The starting design is a nanobody modelled against the UPF0102 protein ZBT109_0891 from Pseudomonadota, where it sits across a helix and the strand beside it.

Target sequence: MGTLPARPSDTGPAHISVVTPPPLPAPRGRALGQRMETLACRYLERHGLQLRTRNHHARYGELDLVMTDRDTCVFVEVRYRQHSQHGSPFDSVTPRKQQRLILAAQHYLMQHALDMPCRFDIIGLSGTVQAPDITWMRHAFDAC

Starting nanobody: EVQLVESGGGLVQAGGSLRLSCVASGIILKGRVLAWYRQPPGNERDWVATIWMSYKVYADSVKGRFTVSRDNAKNTLYLQMNSLEPEDTATYYCWDYLSDIWGQGTLVTVSS

The two are predicted to dock like this:
């Protein structure tokens, strides 16, 4: 009868006591936005879309992601919202922003000589970078 | 030479309707991004609506009351304005994004 020595009760990393953190600073602009775009891109790729371009610049606007879904060119707006009392992710895409997206989309199609169907999608992210809550709205502002 | 000519403005009572037209020459409107803007008296030009292919986008102040459309056979852009309010009083302009050409404008006056 050999009794093994008692193992330390701590068999994993020590739990760090959660202290009420100070208020988070304002989101850091470009670095956080690029991480959110990468998460959105990976999510869409897992759902069968293929990346064409990121961060396409046009005179009146910018396209976050340009993707292909079979024979359709998909312009994707990526929205990240920290904890907020606002509604769904598409509540943050104003009509003025939608107009600018249309302008940038026409610029993209013309510049690349593309004659294919297209649509606009929104990827909304909330929560933390490590565990985001992702919402995908297809045909996000086609009111027709 | 590219020209855009607006028409259909006038005096109308609150709650009334008007249809504005923008006839283009020198370009073909099909497939283009086209927009309506308005300039209220003493104010800057404000965006109203944009049309591209089947996409139509409206400023919040006109959504549900105004409808943008295009007749490709007539090479004409339209703005149907319903339930007009005095704050809709403005000179209305059409705009072609690709050429960056504006029309001369048509005045809409909405009386209370």
């Amino acid at each position: 009868m050999g009794t093994l020595p008692a193992r330390p009760s701590d068999t994993g990393p020590a739990h760090i006591s959660v202290v009420t953190p100070p208020p988070l600073p304002a989101p850091r602009g470009r670095a956080l936005g690029q991480r959110m775009e990468t998460l959105a891109c990976r999510y869409l790729e897992r759902h069968g879309l293929q990346l064409r371009t990121r961060n396409h610049h046009a005179r009146y606007g910018e396209l976050d992601l340009v993707m292909t879904d079979r024979d359709t060119c998909v312009f994707v707006e990526v929205r990240y919202r920290q904890h907020s009392q606002h509604g769904s992710p598409f509540d943050s895409v104003t009509p003025r922003k939608q107009q600018r997206l249309i302008l940038a989309a026409q610029h993209y199609l013309m510049q690349h000589a593309l004659d294919m169907p297209c649509r606009f999608d929104i990827i909304g992210l909330s929560g933390t970078v490590q565990a985001p809550d992702i919402t995908w709205m297809r045909h996000a502002f086609d009111a027709c | 030479e590219v020209q855009l000519v607006e028409s259909g403005g006038g005096l109308v009572q609150a709650g009334g309707s008007l249809r504005l037209s923008c006839v283009a020459s020198g370009i073909i409107l099909k497939g283009r991004v086209l927009a309506w803007y308005r300039q209220p008296p003493g104010n800057e030009r404000d965006w109203v609506a944009t049309i591209w292919m089947s996409y139509k986008v409206y400023a919040d102040s006109v959504k549900g009351r105004f409808t943008v459309s295009r007749d490709n056979a007539k090479n004409t852009l339209y703005l149907q304005m319903n339930s007009l309010e005095p704050e809709d009083t403005a000179t209305y302009y059409c705009w072609d994004y690709l050429s960056d050409i504006w029309g001369q404008g048509t005045l809409v006056t909405v009386s209370s």

Residues are numbered sequentially along each chain, not by an antibody scheme. All structures and effects here come from computation, with no experiment behind them.

Nanobody W47, T50 and V57 cover the start of the target helix, from P95 to Q99. Farther along, nanobody V33 meets target I102, L103 and Q106, while nanobody W52 spans the helix and the strand carrying C118 and F120. In CDR2, Y55 and K56 reach the target's C-terminal tail. In CDR3, Y97 rests on target Y60 and L103, and L98 on target M110.

## Trial 1: positions 33 and 55

What happens with V33F in CDR1 and Y55Q in CDR2?

Predicted binding is reduced, and the variant cannot be placed reliably. Phenylalanine may crowd the helix where valine fits, while glutamine gives up the ring that lies on target F120, F141 and D142. Either could be responsible.

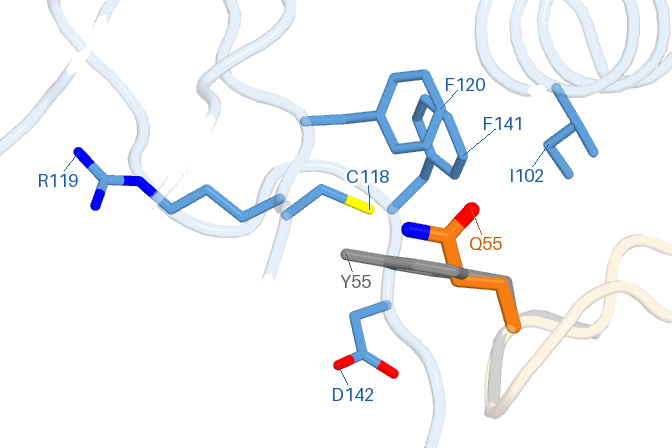
Y55Q overlaid on the earlier pose, with the old side chain gray, the new one orange and target residues, including F120, F141 and D142, blue. Only one of the repeated predictions is pictured each time, with dashes for its possible hydrogen bonds; only those that persist from model to model count as bonds in the text.

## Trial 2: positions 59 and 97

How do the larger side chains of A59I in CDR2 and Y97W in CDR3 fare?

The pair scores below the incumbent, the best design so far, and yields no dependable pose. Nanobody A59 has no stable target contact, whereas Y97 touches target Y60 and L103. Tryptophan might fit poorly there, but its effect is not separated from isoleucine's.

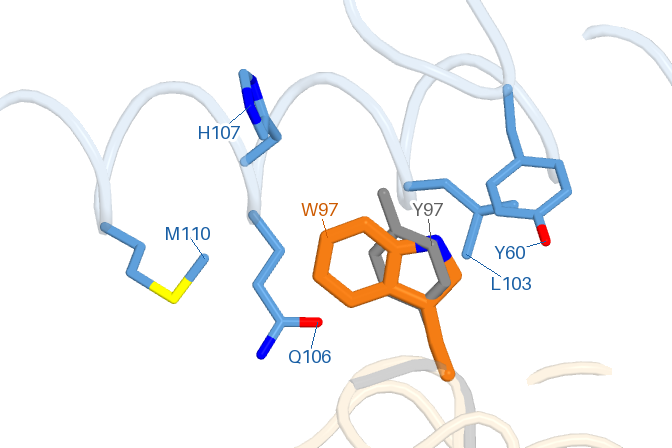
Y97W overlaid on the earlier pose, near target Y60, L103 and H107.

## Trial 3: positions 55 and 58

What follows from replacing both CDR2 tyrosines through Y55G and Y58W?

Computed binding goes down, leaving the pose uncertain. Glycine removes the side chain covering target F120 and F141 and may loosen the loop. Nanobody Y58 only grazes target P95, so the lost ring at 55 is the likelier, though unproven, cause.

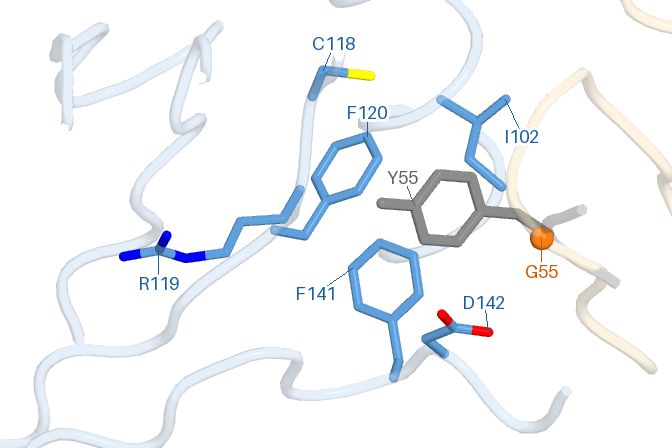
Y55G overlaid on the earlier pose, near target F120, F141 and D142.

## Trial 4: positions 50 and 54

What is the effect of removing CDR2 hydroxyls with T50A and S54G?

This variant is expected to be a weaker binder and has no convincing placement. Nanobody T50 lies against target Q99, and S54 skims target D142 and C144. Alanine may leave the glutamine without a polar partner, or glycine may add unhelpful flexibility.

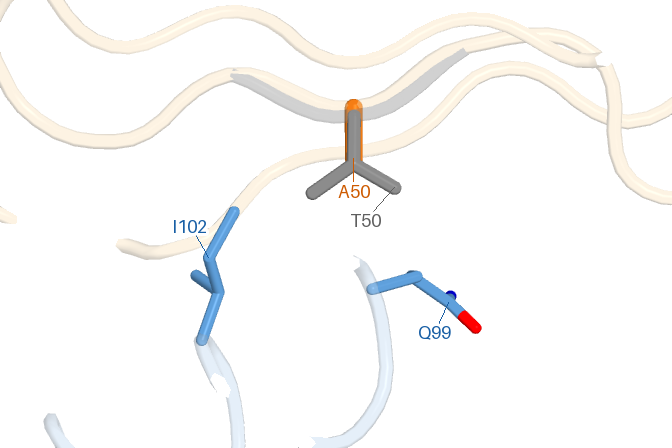
T50A overlaid on the earlier pose, beside target Q99 and I102.

## Trial 5: position 52

How does W52I, an aromatic-to-aliphatic mutation in CDR2, compare?

It scores below the incumbent. The tryptophan bridges target I102, A105, Q106 and L109 on the helix and C118 and F120 on the strand. A short, branched isoleucine probably cannot fill that space, although no reliable pose confirms this.

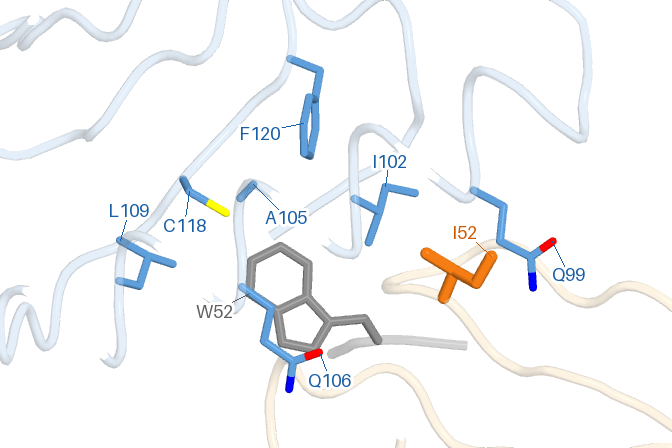
W52I among target I102, Q106, L109, C118 and F120.

## Trial 6: position 33

What does a positive charge in CDR1, from V33R, do?

Predicted binding is reduced, with no trustworthy pose. Valine sits close against target I102 and L103, and its backbone hydrogen-bonds to target Q106. A long, charged arginine plausibly suits neither the space nor its largely nonpolar lining.

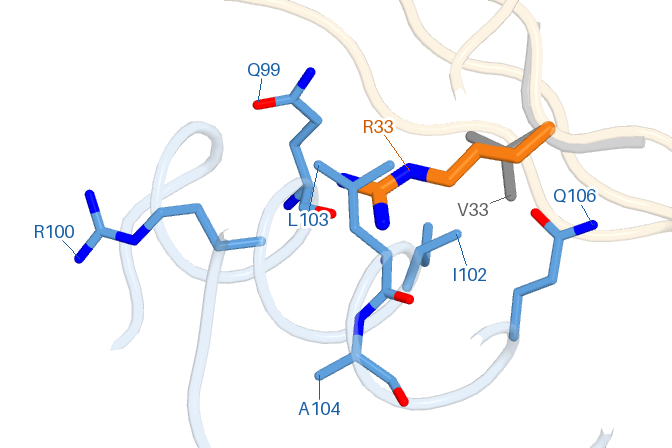
V33R overlaid on the earlier pose, facing target I102, L103 and Q106.

## Trial 7: position 100

What if D100I swaps an acid in CDR3 for a hydrophobic side chain?

Computed binding goes down, and the model cannot place the variant with confidence. Nanobody D100 has no persistent target contact at this stage, so the contacts do not explain the loss.

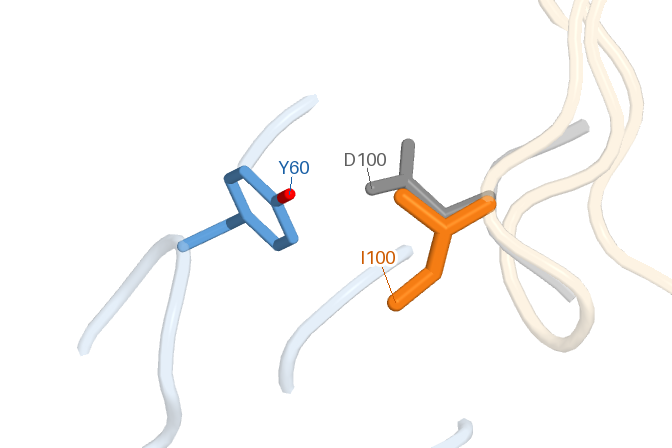
D100I overlaid on the earlier pose, near target Y60.

## Trial 8: positions 33 and 100

How does the design respond to the rings introduced by V33H and D100Y?

It is expected to be a weaker binder, and the starting design remains the incumbent. Histidine is bulkier and more polar than the valine facing target I102 and L103, and the CDR3 aspartate is again lost. With the pose unresolved and the mutations paired, neither can be singled out.

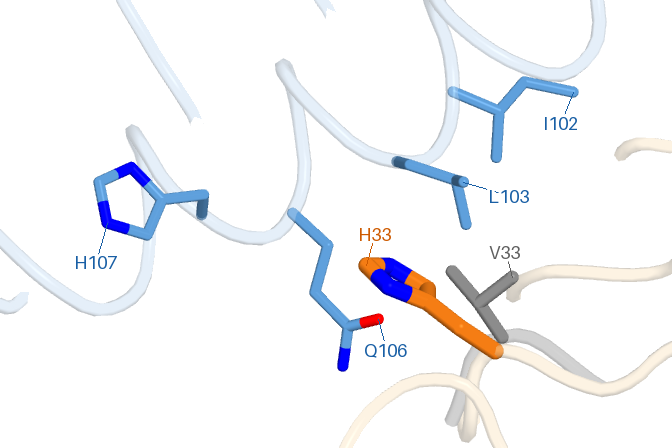
V33H overlaid on the earlier pose, facing target I102, L103, Q106 and H107.

## Trial 9: positions 33 and 52

What comes of trimming side chains with V33A and W52F?

Predicted binding is greatly improved, and both mutations are carried forward. Nanobody A33 keeps the backbone hydrogen bond and packing with target Q106 but lets go of I102 and L103. Nanobody F52 retains the tryptophan's partners except target L109. In CDR3, W95 now meets target Y60, and Y97 reaches target H107. Smaller side chains may let the nanobody settle more snugly on the helix, though the credit belongs to the pair.

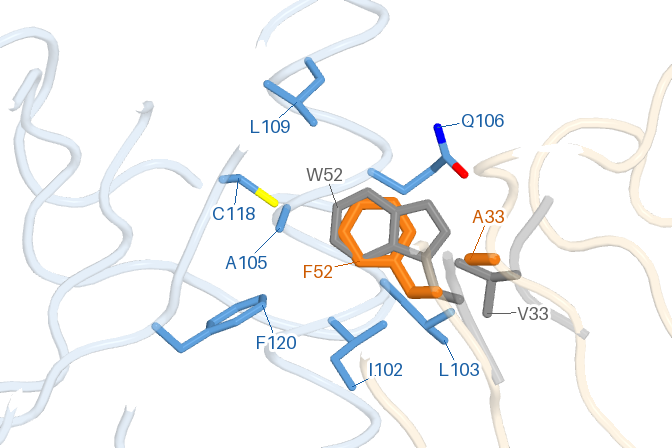
V33A and W52F with target I102, L103, Q106, C118 and F120.

## Trial 10: position 56

Where does K56I, which removes a charge from CDR2, leave the design?

Computed binding goes up, making this the incumbent. In the preceding design, nanobody K56 no longer holds steadily to the target, whereas I56 rests on target C144, a reasonable partner for a nonpolar side chain. Nanobody S54 also gains a backbone-to-backbone hydrogen bond with C144, and Y55 picks up target D142. A firmer hold on the tail seems to outweigh nanobody F52 losing touch with target F120.

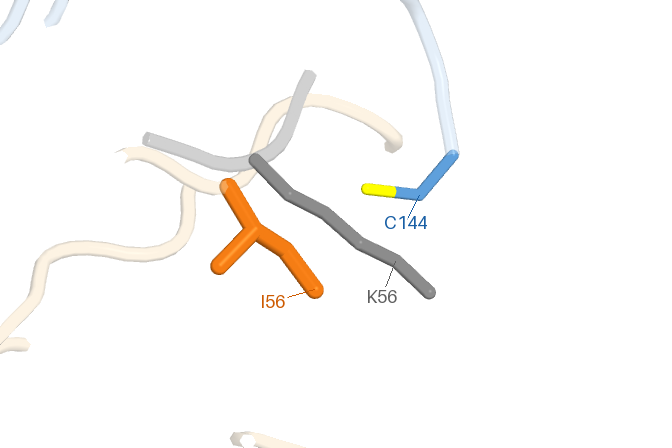
K56I beside target C144.

## Trial 11: positions 55 and 58

What happens when histidines replace the CDR2 tyrosines in Y55H and Y58H?

The variant scores below the incumbent. Like the tyrosine, nanobody H55 hydrogen-bonds to the backbone of target C118 and touches F120, but it misses target F141, D142 and A143. Nanobody S54 and I56 lose target C144, and Y97 loses target R59. Position 58 only brushes target P95 either way, which points toward the smaller, more polar ring at 55.

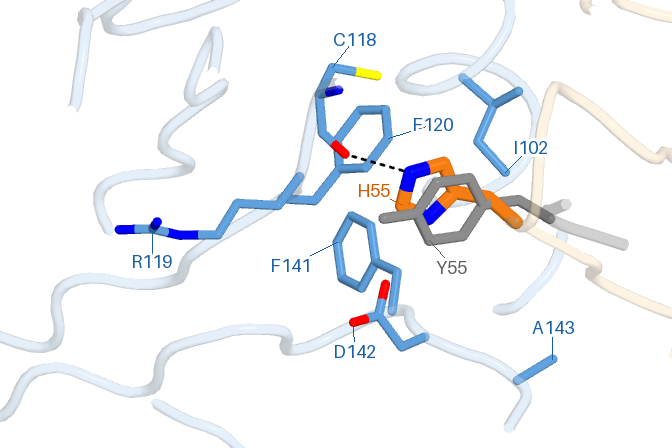
Y55H with target C118, F120, F141, D142 and A143.

## Trial 12: positions 50 and 98

What results from T50S in CDR2 together with L98P in CDR3?

Predicted binding is sharply reduced, and no credible pose emerges. In the incumbent, T50 hydrogen-bonds to and lies against target Q99, while L98 covers target Q106 and M110. Serine keeps the hydroxyl but drops a methyl group, and proline shortens the side chain's reach and may distort CDR3. Both could contribute.

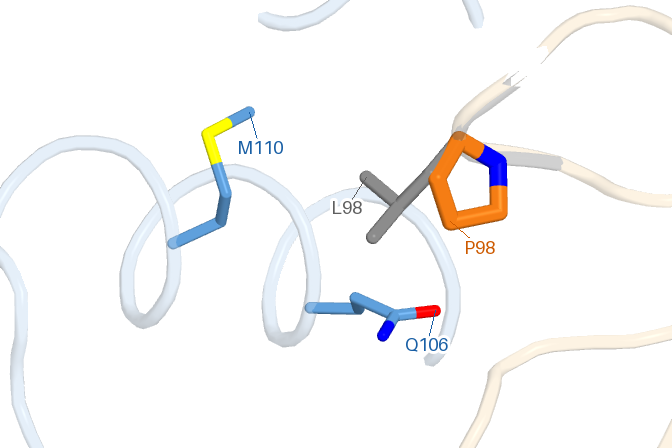
L98P overlaid on the earlier pose, near target Q106 and M110.

## Trial 13: positions 32 and 55

How do leucines fare in CDR1 and CDR2, as R32L and Y55L?

The variant is expected to be a much weaker binder. Nanobody L55 holds only target F120, giving up the hydrogen bond to C118 and the tail packing, and the bond from nanobody S54 to target C144 also disappears. Position 32 stays in marginal contact with target Q106. The visible damage is around 55, but losing the arginine may matter too.

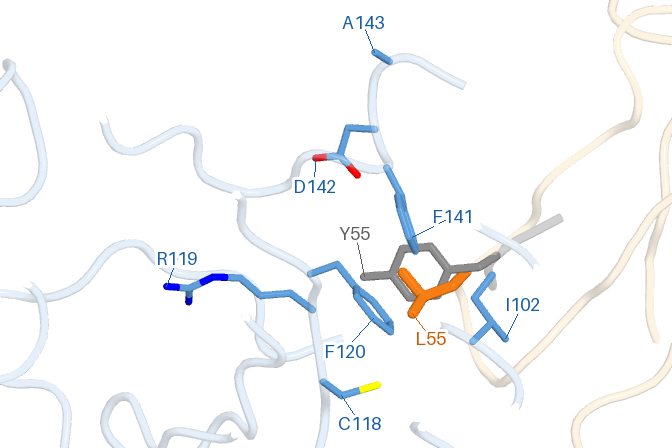
Y55L with target C118, F120, F141, D142 and A143.

## Trial 14: positions 53 and 55

What do M53R and Y55F do together in CDR2?

Computed binding goes up, and both join the incumbent. Nanobody M53 hardly reaches target L109 and C118, whereas R53 lies on C118 and hydrogen-bonds to the backbone of target M116. Nanobody F55 gives up the tyrosine's hydrogen bond and tail contacts, and sits among target I102, C118 and F120. The arginine may supply a polar anchor while the ring suits this nonpolar patch, but their shares are unknown.

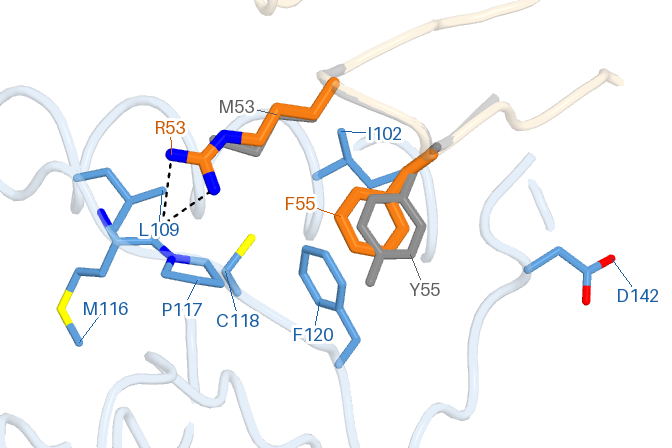
M53R and Y55F with target I102, M116, C118 and F120.

## Trial 15: positions 32 and 52

How does R32G in CDR1 combine with F52L in CDR2?

The combination scores below the incumbent. Nanobody L52 keeps target I102 and Q106 but loses L109, and position 32 still only skims target Q106. The cost could come from that lost packing or from glycine making CDR1 more mobile.

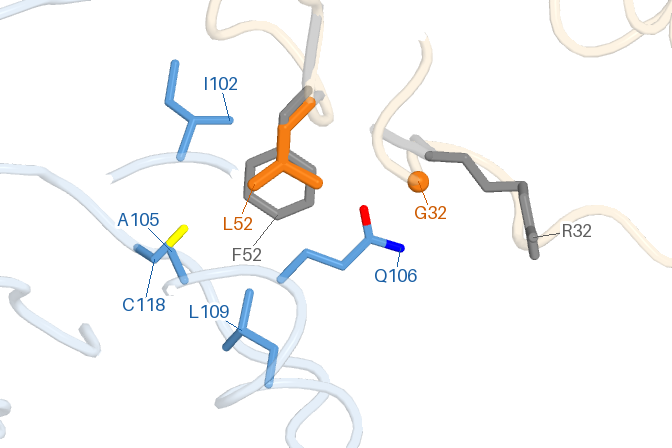
R32G and F52L with target I102, Q106 and L109.

## Trial 16: position 53

What does R53H do on its own in CDR2?

Computed binding goes down steeply. Histidine makes no lasting target contact, so the hydrogen bond to target M116 and the packing on C118 are gone. Arginine's length and hydrogen-bond donors appear to let it engage a backbone that histidine cannot reach.

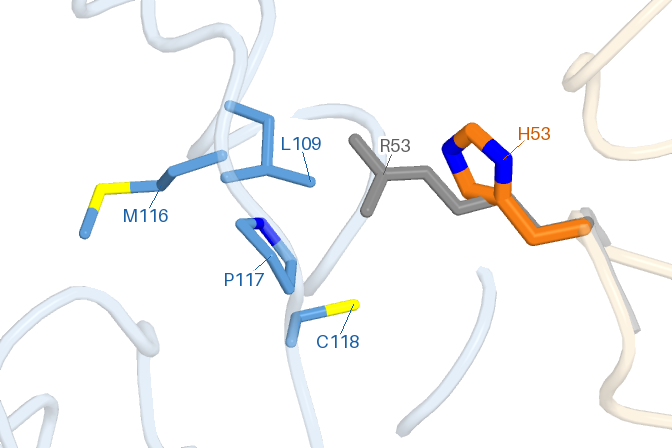
R53H near target L109, M116, P117 and C118.

## Trial 17: positions 50 and 95

What is the outcome of T50N in CDR2 with W95Y in CDR3?

Predicted binding is greatly reduced, and the nanobody shifts on the target. Its N50 still touches target Q99 but lacks threonine's hydrogen bond, while Y95 loses tryptophan's contacts with target Y60 and L103. Framework Y37 also stops bonding to Q99, and nanobody Y97 leaves target H107. Either mutation may unseat the nanobody, with losses spreading beyond the mutated sites.

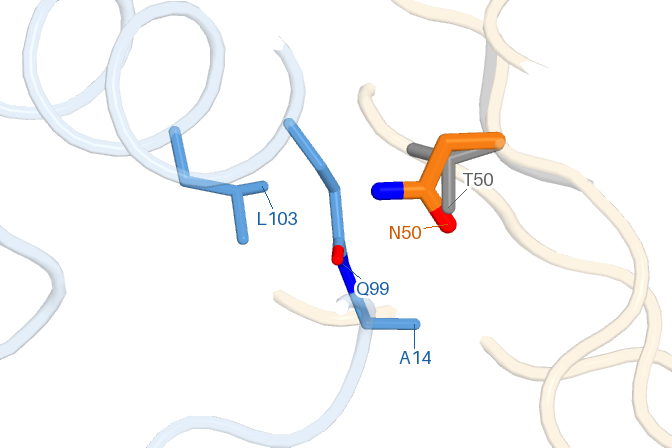
T50N near target Q99 and L103, with the old nanobody overlaid on the new pose.

## Trial 18: position 52

What does F52L do when nanobody R32 stays in place?

Predicted binding is essentially unchanged, and the incumbent keeps F52. Leucine again holds target I102 and Q106 without L109, so that contact appears dispensable. The loss in trial 15 therefore probably involves R32G, although the arginine's faint target contact does not explain why.

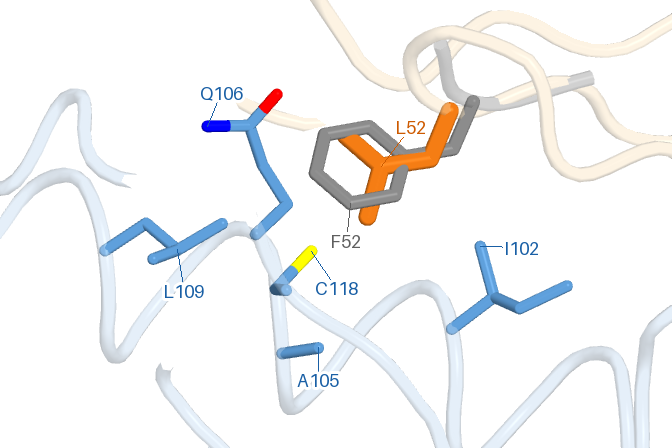
F52L with target I102, A105, Q106, L109 and C118.

## The resulting design

The best design comes from trial 14 and carries V33A, W52F, M53R, Y55F and K56I. It scores far above the start, and its interface is predicted with confidence.

Final nanobody: EVQLVESGGGLVQAGGSLRLSCVASGIILKGRALAWYRQPPGNERDWVATIFRSFIVYADSVKGRFTVSRDNAKNTLYLQMNSLEPEDTATYYCWDYLSDIWGQGTLVTVSS

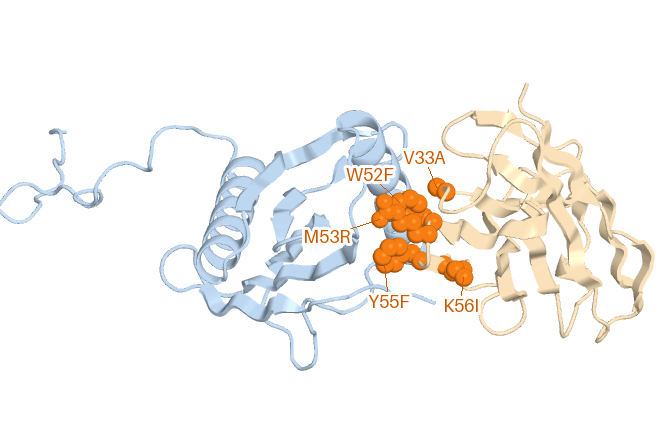
The final complex, with the target pale blue, the nanobody pale orange and side chains that differ from the start as orange spheres.

## What the target wants

Along the target helix, the predictions favor a small residue at nanobody position 33, its backbone bonded to target Q106, paired with a medium-sized hydrophobic residue at 52. Phenylalanine and leucine serve about equally there in the final design, although isoleucine scores below tryptophan in the starting one. Target Q99 takes hydrogen bonds from nanobody T50 and Y37, with W47 and V57 covering the helix nearby.

Toward the strand and tail, the favored nanobody residues are a long hydrogen-bond donor, arginine, at 53 for the backbone of target M116, phenylalanine or tyrosine at 55 for target C118 and F120, and a nonpolar isoleucine at 56 for target C144. In CDR3, aromatic W95 and Y97 cover target Y60 and L103, L98 meets target Q106, and D100 forms a salt bridge with target R59.

The predictions argue against arginine at 33, histidine at 53 and isoleucine at 100. With less certainty, because the mutations come in pairs, they also disfavor rings at 33, smaller or nonaromatic residues at 55, proline at 98, and replacing nanobody R32, T50, W95 or Y97.